User: What is the target, and where does the binder sit?

Model: It is the cell division protein BolA from Alteromonadaceae. The binder, a nanobody, covers a helical stretch and the edge of a neighbouring strand. All structures and outcomes here are computed predictions of that interface, not measurements.

User: Here are the sequences, each numbered sequentially rather than by an antibody scheme.

Target: MNLDEIKSLLAEAIEHEELTVEHEDNYYLAITIVSPLFEGLRSVKRQQMVYQPLNAMIADGTIHAVKIKAFTAEEWRMHKKLNF

Starting nanobody: QVQLVESGGGLVQAGGSLRLSCAASGNIFSVRTMGWYRQTPGSQRELVATIIDISSSGAGNTNYVDSVKGRFTISGDNAKNTVYLQMSSLKPEDTAVYYCNLANLNPRTGPIYFYWGQGTQVTVSS

Here is the predicted structure of the unmutated complex.
Amino acid sequence: MNLDEIKSLLAEAIEHEELTVEHEDNYYLAITIVSPLFEGLRSVKRQQMVYQPLNAMIADGTIHAVKIKAFTAEEWRMHKKLNF
Amino acid sequence: QVQLVESGGGLVQAGGSLRLSCAASGNIFSVRTMGWYRQTPGSQRELVATIIDISSSGAGNTNYVDSVKGRFTISGDNAKNTVYLQMSSLKPEDTAVYYCNLANLNPRTGPIYFYWGQGTQVTVSS
């Protein structure tokens, strides 16, 4: 699995201020993304938006599971304050 | 795990109608997205329609690829863990294997797992 390819697909599909793609625990992707597009959206709608560009890789079995942390800029700012 | 069983495919004349069904069983979360995708040989599997937040009337928050808007309707029945795709005004271009998809969503940031059915063939003759 090529993380750079996945990051490129997400970057092209979703306007973002931050984007991180990593392997976690050997069997799923961990995606952190900060985007103004998430404003007013429930967590599950944000999750849909993030994984949809990856549908082809999900369908062919390249991606088995994904963990998504999707923030607005304000939520991300608050998140960073708690982890200083 | 989750199993998805599609039904309702077949051969139909252009302009005709078909109704696809997808029954889900297993460890299904209360929050999940279900949908229909289709694939022709040599092409990537493409989105057709998705639904989330299915109400008691069977309606929900839906999304459609432009080529099927006004012709296809996705709906569901939460009591049966089933989604339907009503296909009308069928065209030969709609010929494909149709796959049901389910994503178990975890609003508390757990992993999303993806499940696919075996597919059902829809063939539209001219």

What does Tyr113→Val/Phe114→Ile do to the nanobody?

Model: In CDR3, Tyr113 rests on the target's Ala65, and Phe114 on its Tyr51, Ile58 and Val66. Predicted binding is sharply reduced. No reliable pose emerges, perhaps because smaller side chains cannot fill the space these rings occupy.

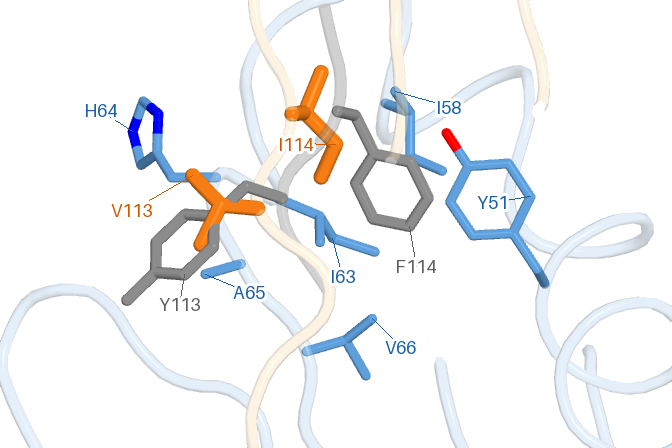
Tyr113→Val/Phe114→Ile near target Tyr51, Ile58 and Ala65, with old side chains gray, new ones orange and target residues blue. In every panel, a dashed line is a polar contact in that particular model; the text follows the consensus of the predictions, so the two can differ.

User: And Gly110→Arg/Ile112→Arg?

Model: Gly110 grazes the target's Lys67. Ile112 packs against its Gln47, Tyr51 and Val66, and hydrogen-bonds to Val66 backbone to backbone. This candidate scores far below the start. Its placement is uncertain, but positive charges probably suit neither a hydrophobic patch nor a neighbouring lysine.

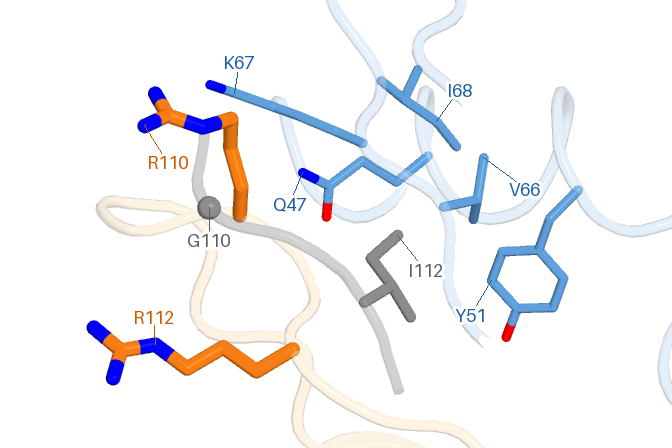
Gly110→Arg/Ile112→Arg laid onto the earlier pose, beside target Tyr51, Val66 and Lys67.

User: What about Gly110→Asp/Phe114→Val?

Model: These replace the glycine by the target's Lys67 and the ring against its Tyr51, Ile58 and Val66. The calculation strongly disfavors the pair and finds no dependable pose. Any attraction between aspartate and lysine may be outweighed by losing the ring.

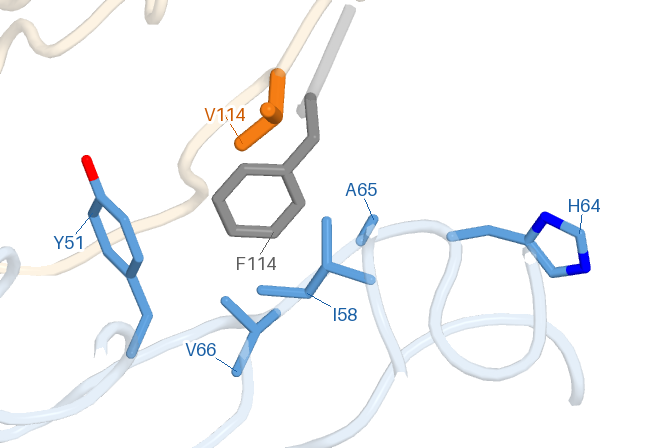
Phe114→Val overlaid on the earlier pose, with target Tyr51, Ile58 and Val66.

User: How does Thr109→Val/Pro111→Gly fare?

Model: Thr109 brushes the target's Lys67, and Pro111 lies against its Tyr28. Predicted binding is essentially unchanged, so the start is kept. Gly111 only skims the target, and the binder's Leu105 leaves target Val44. New hydrogen bonds may compensate, linking binder Val109, Thr50 and Phe114 to target Lys67, Gln48 and His64, respectively.

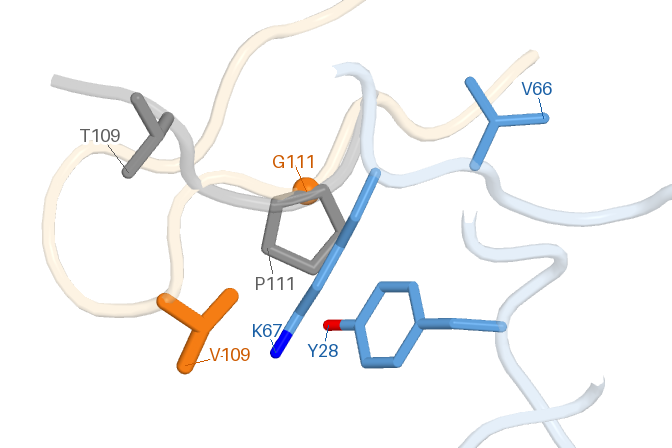
Thr109→Val/Pro111→Gly near target Tyr28, Val66 and Lys67.

User: What happens with Ile112→Leu/Tyr113→Phe?

Model: Ile112 contacts the target's Gln47, Tyr51 and Val66, and Tyr113 its Ala65. The candidate is expected to be a much weaker binder. It cannot be placed with confidence, which leaves the cause open, though leucine's different branching may fit poorly.

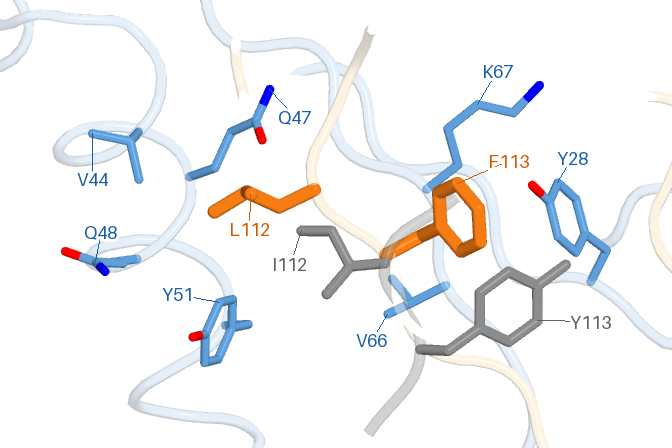
Ile112→Leu/Tyr113→Phe beside target Gln47, Tyr51 and Val66.

User: And Thr50→Arg/Asp53→Ser, in CDR2?

Model: Thr50 lightly touches the target's Gln48, while Asp53 forms a salt bridge with its Arg42. Predicted binding is greatly reduced. Arg50 hydrogen-bonds to target Asn55, but the binder's Tyr37 stops packing there, and Ser53 makes no lasting contact. One new hydrogen bond probably cannot repay those losses.

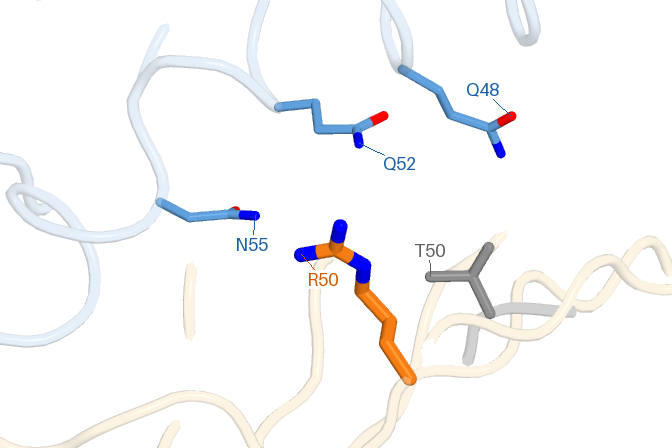
Thr50→Arg with target Gln48, Gln52 and Asn55.

User: What does Ile52→Val/Gly110→Pro do?

Model: Ile52 sits against the target's Val44, and Gly110 just reaches its Lys67. This scores far below the start. Pro110 packs on Lys67 and the binder's Thr50 hydrogen-bonds to target Gln48, but Val52 only grazes Val44 and Gln48. Shorter reach or a stiffened loop could be responsible.

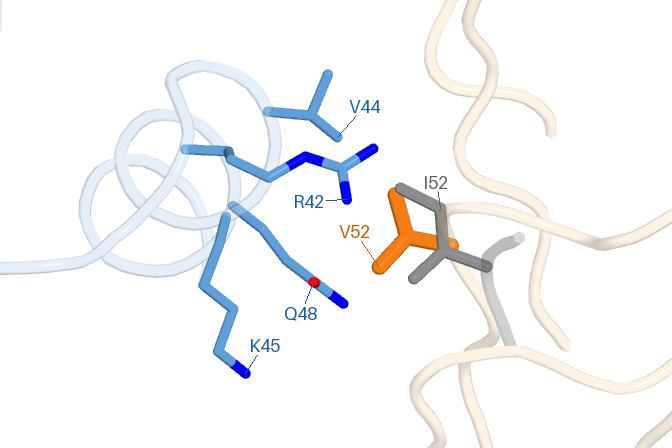
Ile52→Val near target Val44 and Gln48.

User: How about Ile112→Leu/Phe114→Tyr?

Model: Both original residues press on the target's Tyr51 and Val66. The calculation heavily disfavors this candidate. No trustworthy pose results, so I can only infer that the patch is sensitive to altered branching, an added hydroxyl, or both.

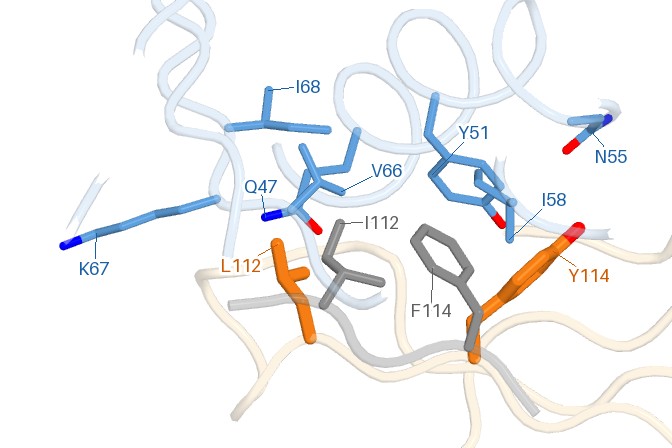
Ile112→Leu/Phe114→Tyr superimposed on the earlier pose, among target Tyr51, Ile58 and Val66.

User: And Pro107→Leu/Ile112→Val?

Model: Pro107 has no stable target contact, whereas Ile112 packs on the target's Gln47, Tyr51 and Val66. Predicted binding is reduced. Leu107 also stays clear of the target. Val112 keeps the backbone hydrogen bond but loses the packing, probably because it is one carbon shorter.

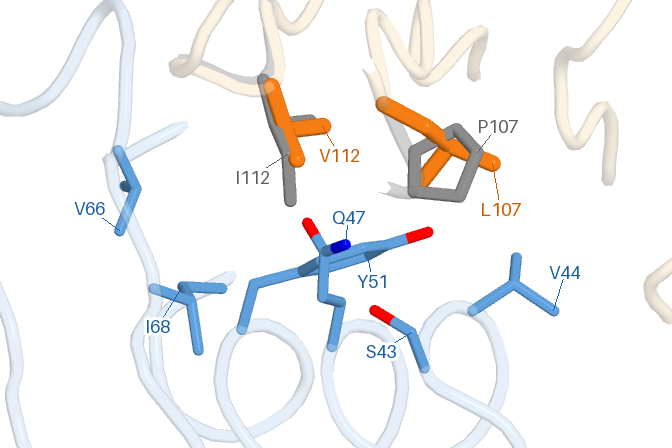
Pro107→Leu/Ile112→Val near target Gln47, Tyr51 and Val66.

User: What comes of Ile52→Val/Pro107→His?

Model: Ile52 leans on the target's Val44, and Pro107 holds no consistent contact. A much weaker binder is expected. Val52 packs on target Gln48 instead, and His107 merely brushes Gln47. Both candidates with Val52 loosen the Val44 contact, suggesting that length matters here.

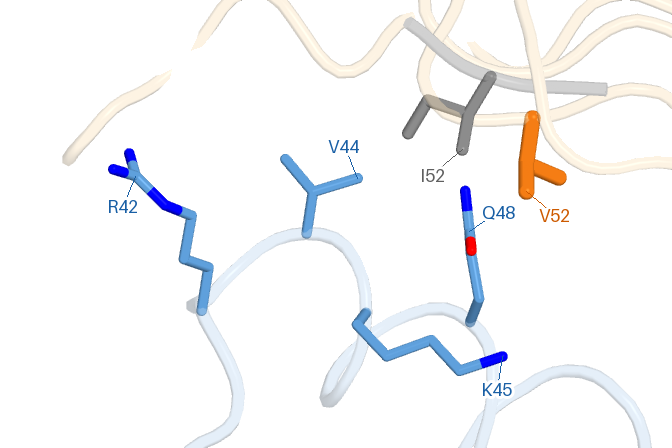
Ile52→Val beside target Val44, Lys45 and Gln48.

User: What about Gly58→Asn/Pro111→Met?

Model: The binder's Gly58 makes no regular contact, and Pro111 rests on the target's Tyr28. Predicted binding is improved, making this the best design so far. Asn58 remains off the target, while Met111 spreads across its Tyr28, Ala65, Val66 and Lys67. Binder Thr50 and Asn61 hydrogen-bond to target Gln48 and Arg42, and binder Ile52 reaches Lys45, although Leu105 loses target Val44. Broader packing plausibly helps, but neither mutation is tested alone.

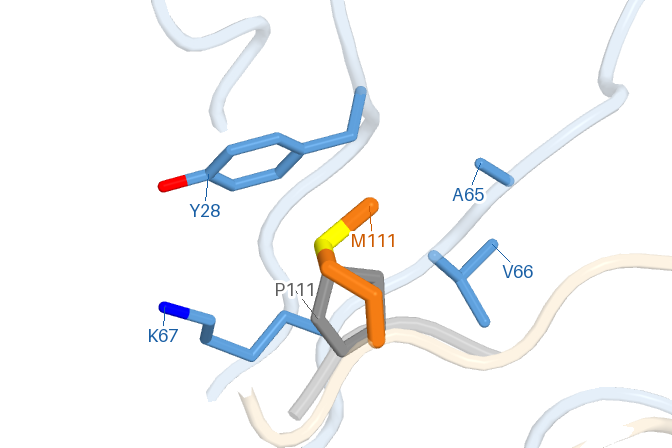
Pro111→Met against target Tyr28, Ala65, Val66 and Lys67.

User: From there, what does Val31→Thr/Met111→Ile do?

Model: Val31, in CDR1, touches the target's Val44, and Met111 covers its Tyr28 and Ala65 through Lys67. The calculation favors this candidate, which becomes the best design so far. Thr31 has no persistent contact, Ile111 keeps Tyr28 and Lys67, and the binder's Gly60 backbone hydrogen-bonds to target Arg42. The contacts hardly explain the gain, though isoleucine may steady the extended loop.

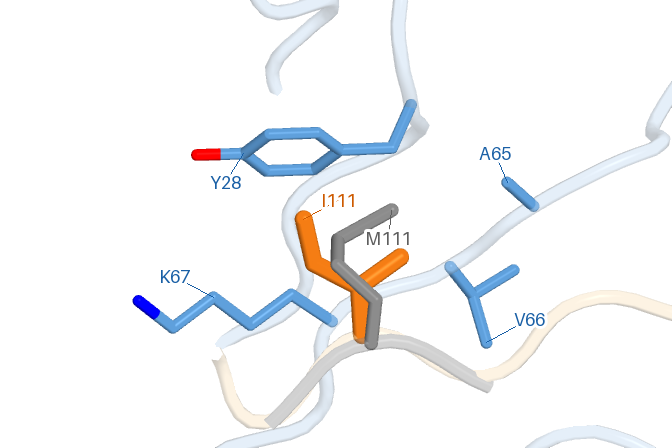
Met111→Ile near target Tyr28 and Lys67.

User: And Ile52→Leu/Ile112→Val?

Model: Ile52 now packs against the target's Val44, Lys45 and Gln48, and Ile112 against its Gln47, Tyr51 and Val66. This scores below the best design so far. Leu52 loses Val44, and Val112 again retains only its backbone bond. The binder's Leu105 gains target Gln47, but its Gly60 and Thr109 lose hydrogen bonds. Thinner packing at 112 is a likely contributor.

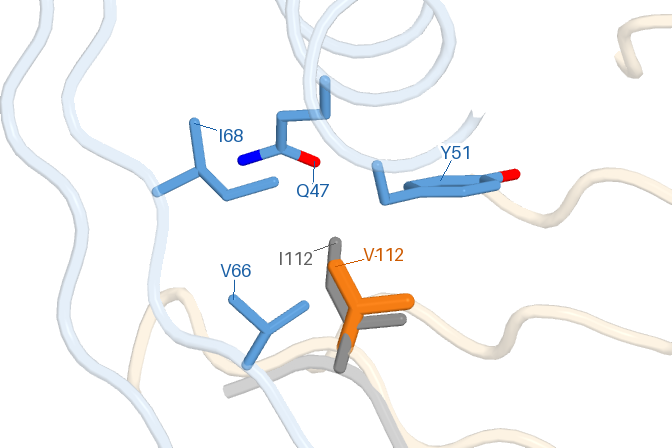
Ile112→Val with target Gln47, Tyr51 and Val66.

User: How does Thr33→Val/Ile54→Asp fare?

Model: Thr33 hydrogen-bonds to the target's Tyr51 at this stage, and Ile54 has no settled contact. The candidate is expected to be a stronger binder and is carried forward. Val33 only skims target Val44, Gln48 and Tyr51, and Asp54 stays unengaged. Binder Thr31 and Phe114 gain packing on target Val44 and Ala65, while binder Gly60 loses its hydrogen bond. The benefit may be indirect, perhaps from aspartate's charge complementing a positively charged part of the target.

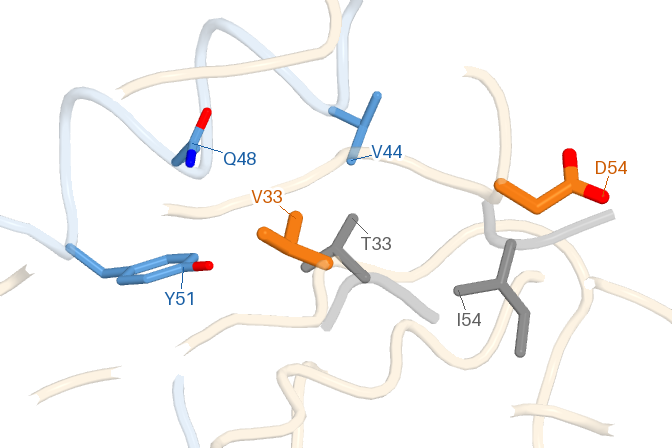
Thr33→Val/Ile54→Asp, with target Val44, Gln48 and Tyr51.

User: What about Ile52→Leu/Tyr113→Leu?

Model: Ile52 contacts the target's Val44 and Lys45, and Tyr113 its Ala65. The calculation shows no real preference, so the best design so far stands. Both leucines preserve those contacts, though the binder's Phe114 loses Ala65. Apparently, position 113 need not be aromatic.

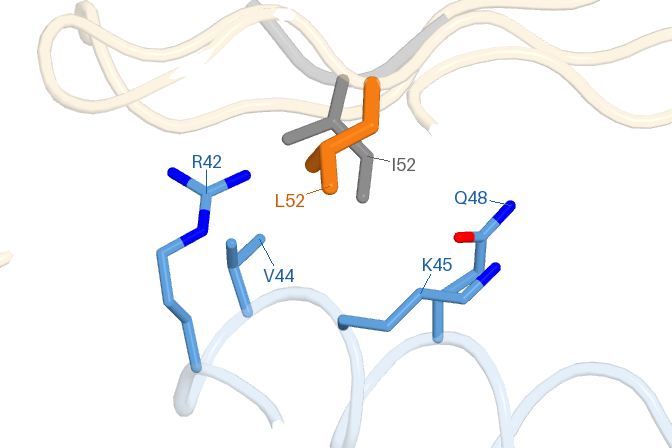
Ile52→Leu beside target Val44 and Lys45.

User: And Gly110→Met/Ile112→Met?

Model: Gly110 grazes the target's Gln47 and Val66 through Ile68, while Ile112 packs on Gln47, Tyr51 and Val66. Predicted binding is about the same, and these mutations are not kept. Both methionines reproduce the earlier contacts, including the backbone bond to Val66, though the binder's Thr109 loses its bond to target Lys67. Flexible methionine probably adapts to the space isoleucine fills.

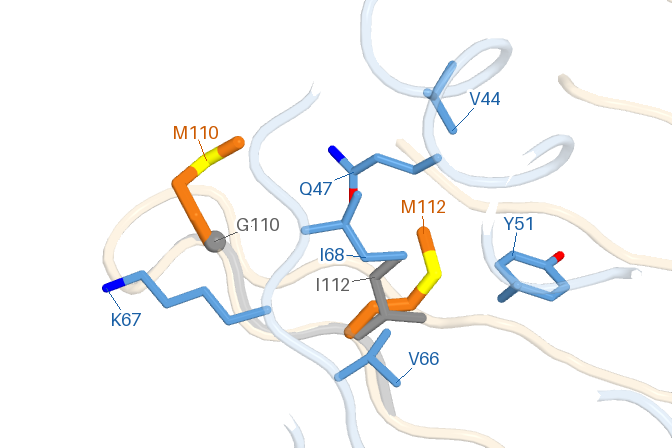
Gly110→Met/Ile112→Met near target Gln47, Tyr51, Val66 and Lys67.

User: Which design is best overall?

Model: The one carrying Val31→Thr/Thr33→Val/Ile54→Asp/Gly58→Asn/Pro111→Ile. It scores far above the start, with a confidently predicted interface.

Final nanobody: QVQLVESGGGLVQAGGSLRLSCAASGNIFSTRVMGWYRQTPGSQRELVATIIDDSSSNAGNTNYVDSVKGRFTISGDNAKNTVYLQMSSLKPEDTAVYYCNLANLNPRTGIIYFYWGQGTQVTVSS

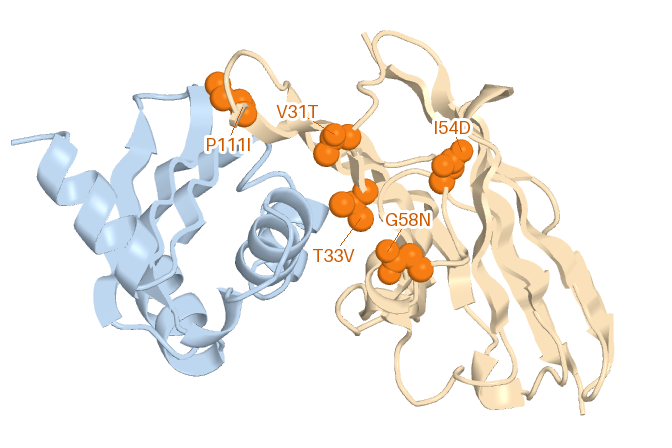
The final complex, with the target pale blue, the binder pale orange and side chains that differ from the start as orange spheres.

User: What does this target want from a binder?

Model: The predictions favor a CDR3 that pairs its backbone with the target's His64 and Val66 while covering the hydrophobic patch of Tyr51, Ile58 and Val66. That means phenylalanine at binder position 114, isoleucine or methionine at 112, and isoleucine at 111 against target Tyr28 and Lys67. Position 113 accepts tyrosine or leucine.

In CDR2, they favor isoleucine or leucine at 52 against target Val44 and Lys45, aspartate at 53 for Arg42, and threonine at 50 for Gln48. The binder's framework adds Tyr37 on target Asn55, and Trp116 on target Ile58 and Ala59.

Candidates are disfavored when they replace the binder's Phe114, shorten 52 or 112 to valine, put leucine or arginine at 112, or give up the Asp53 salt bridge. Since every mutation comes paired with another, these single-position preferences remain inferences.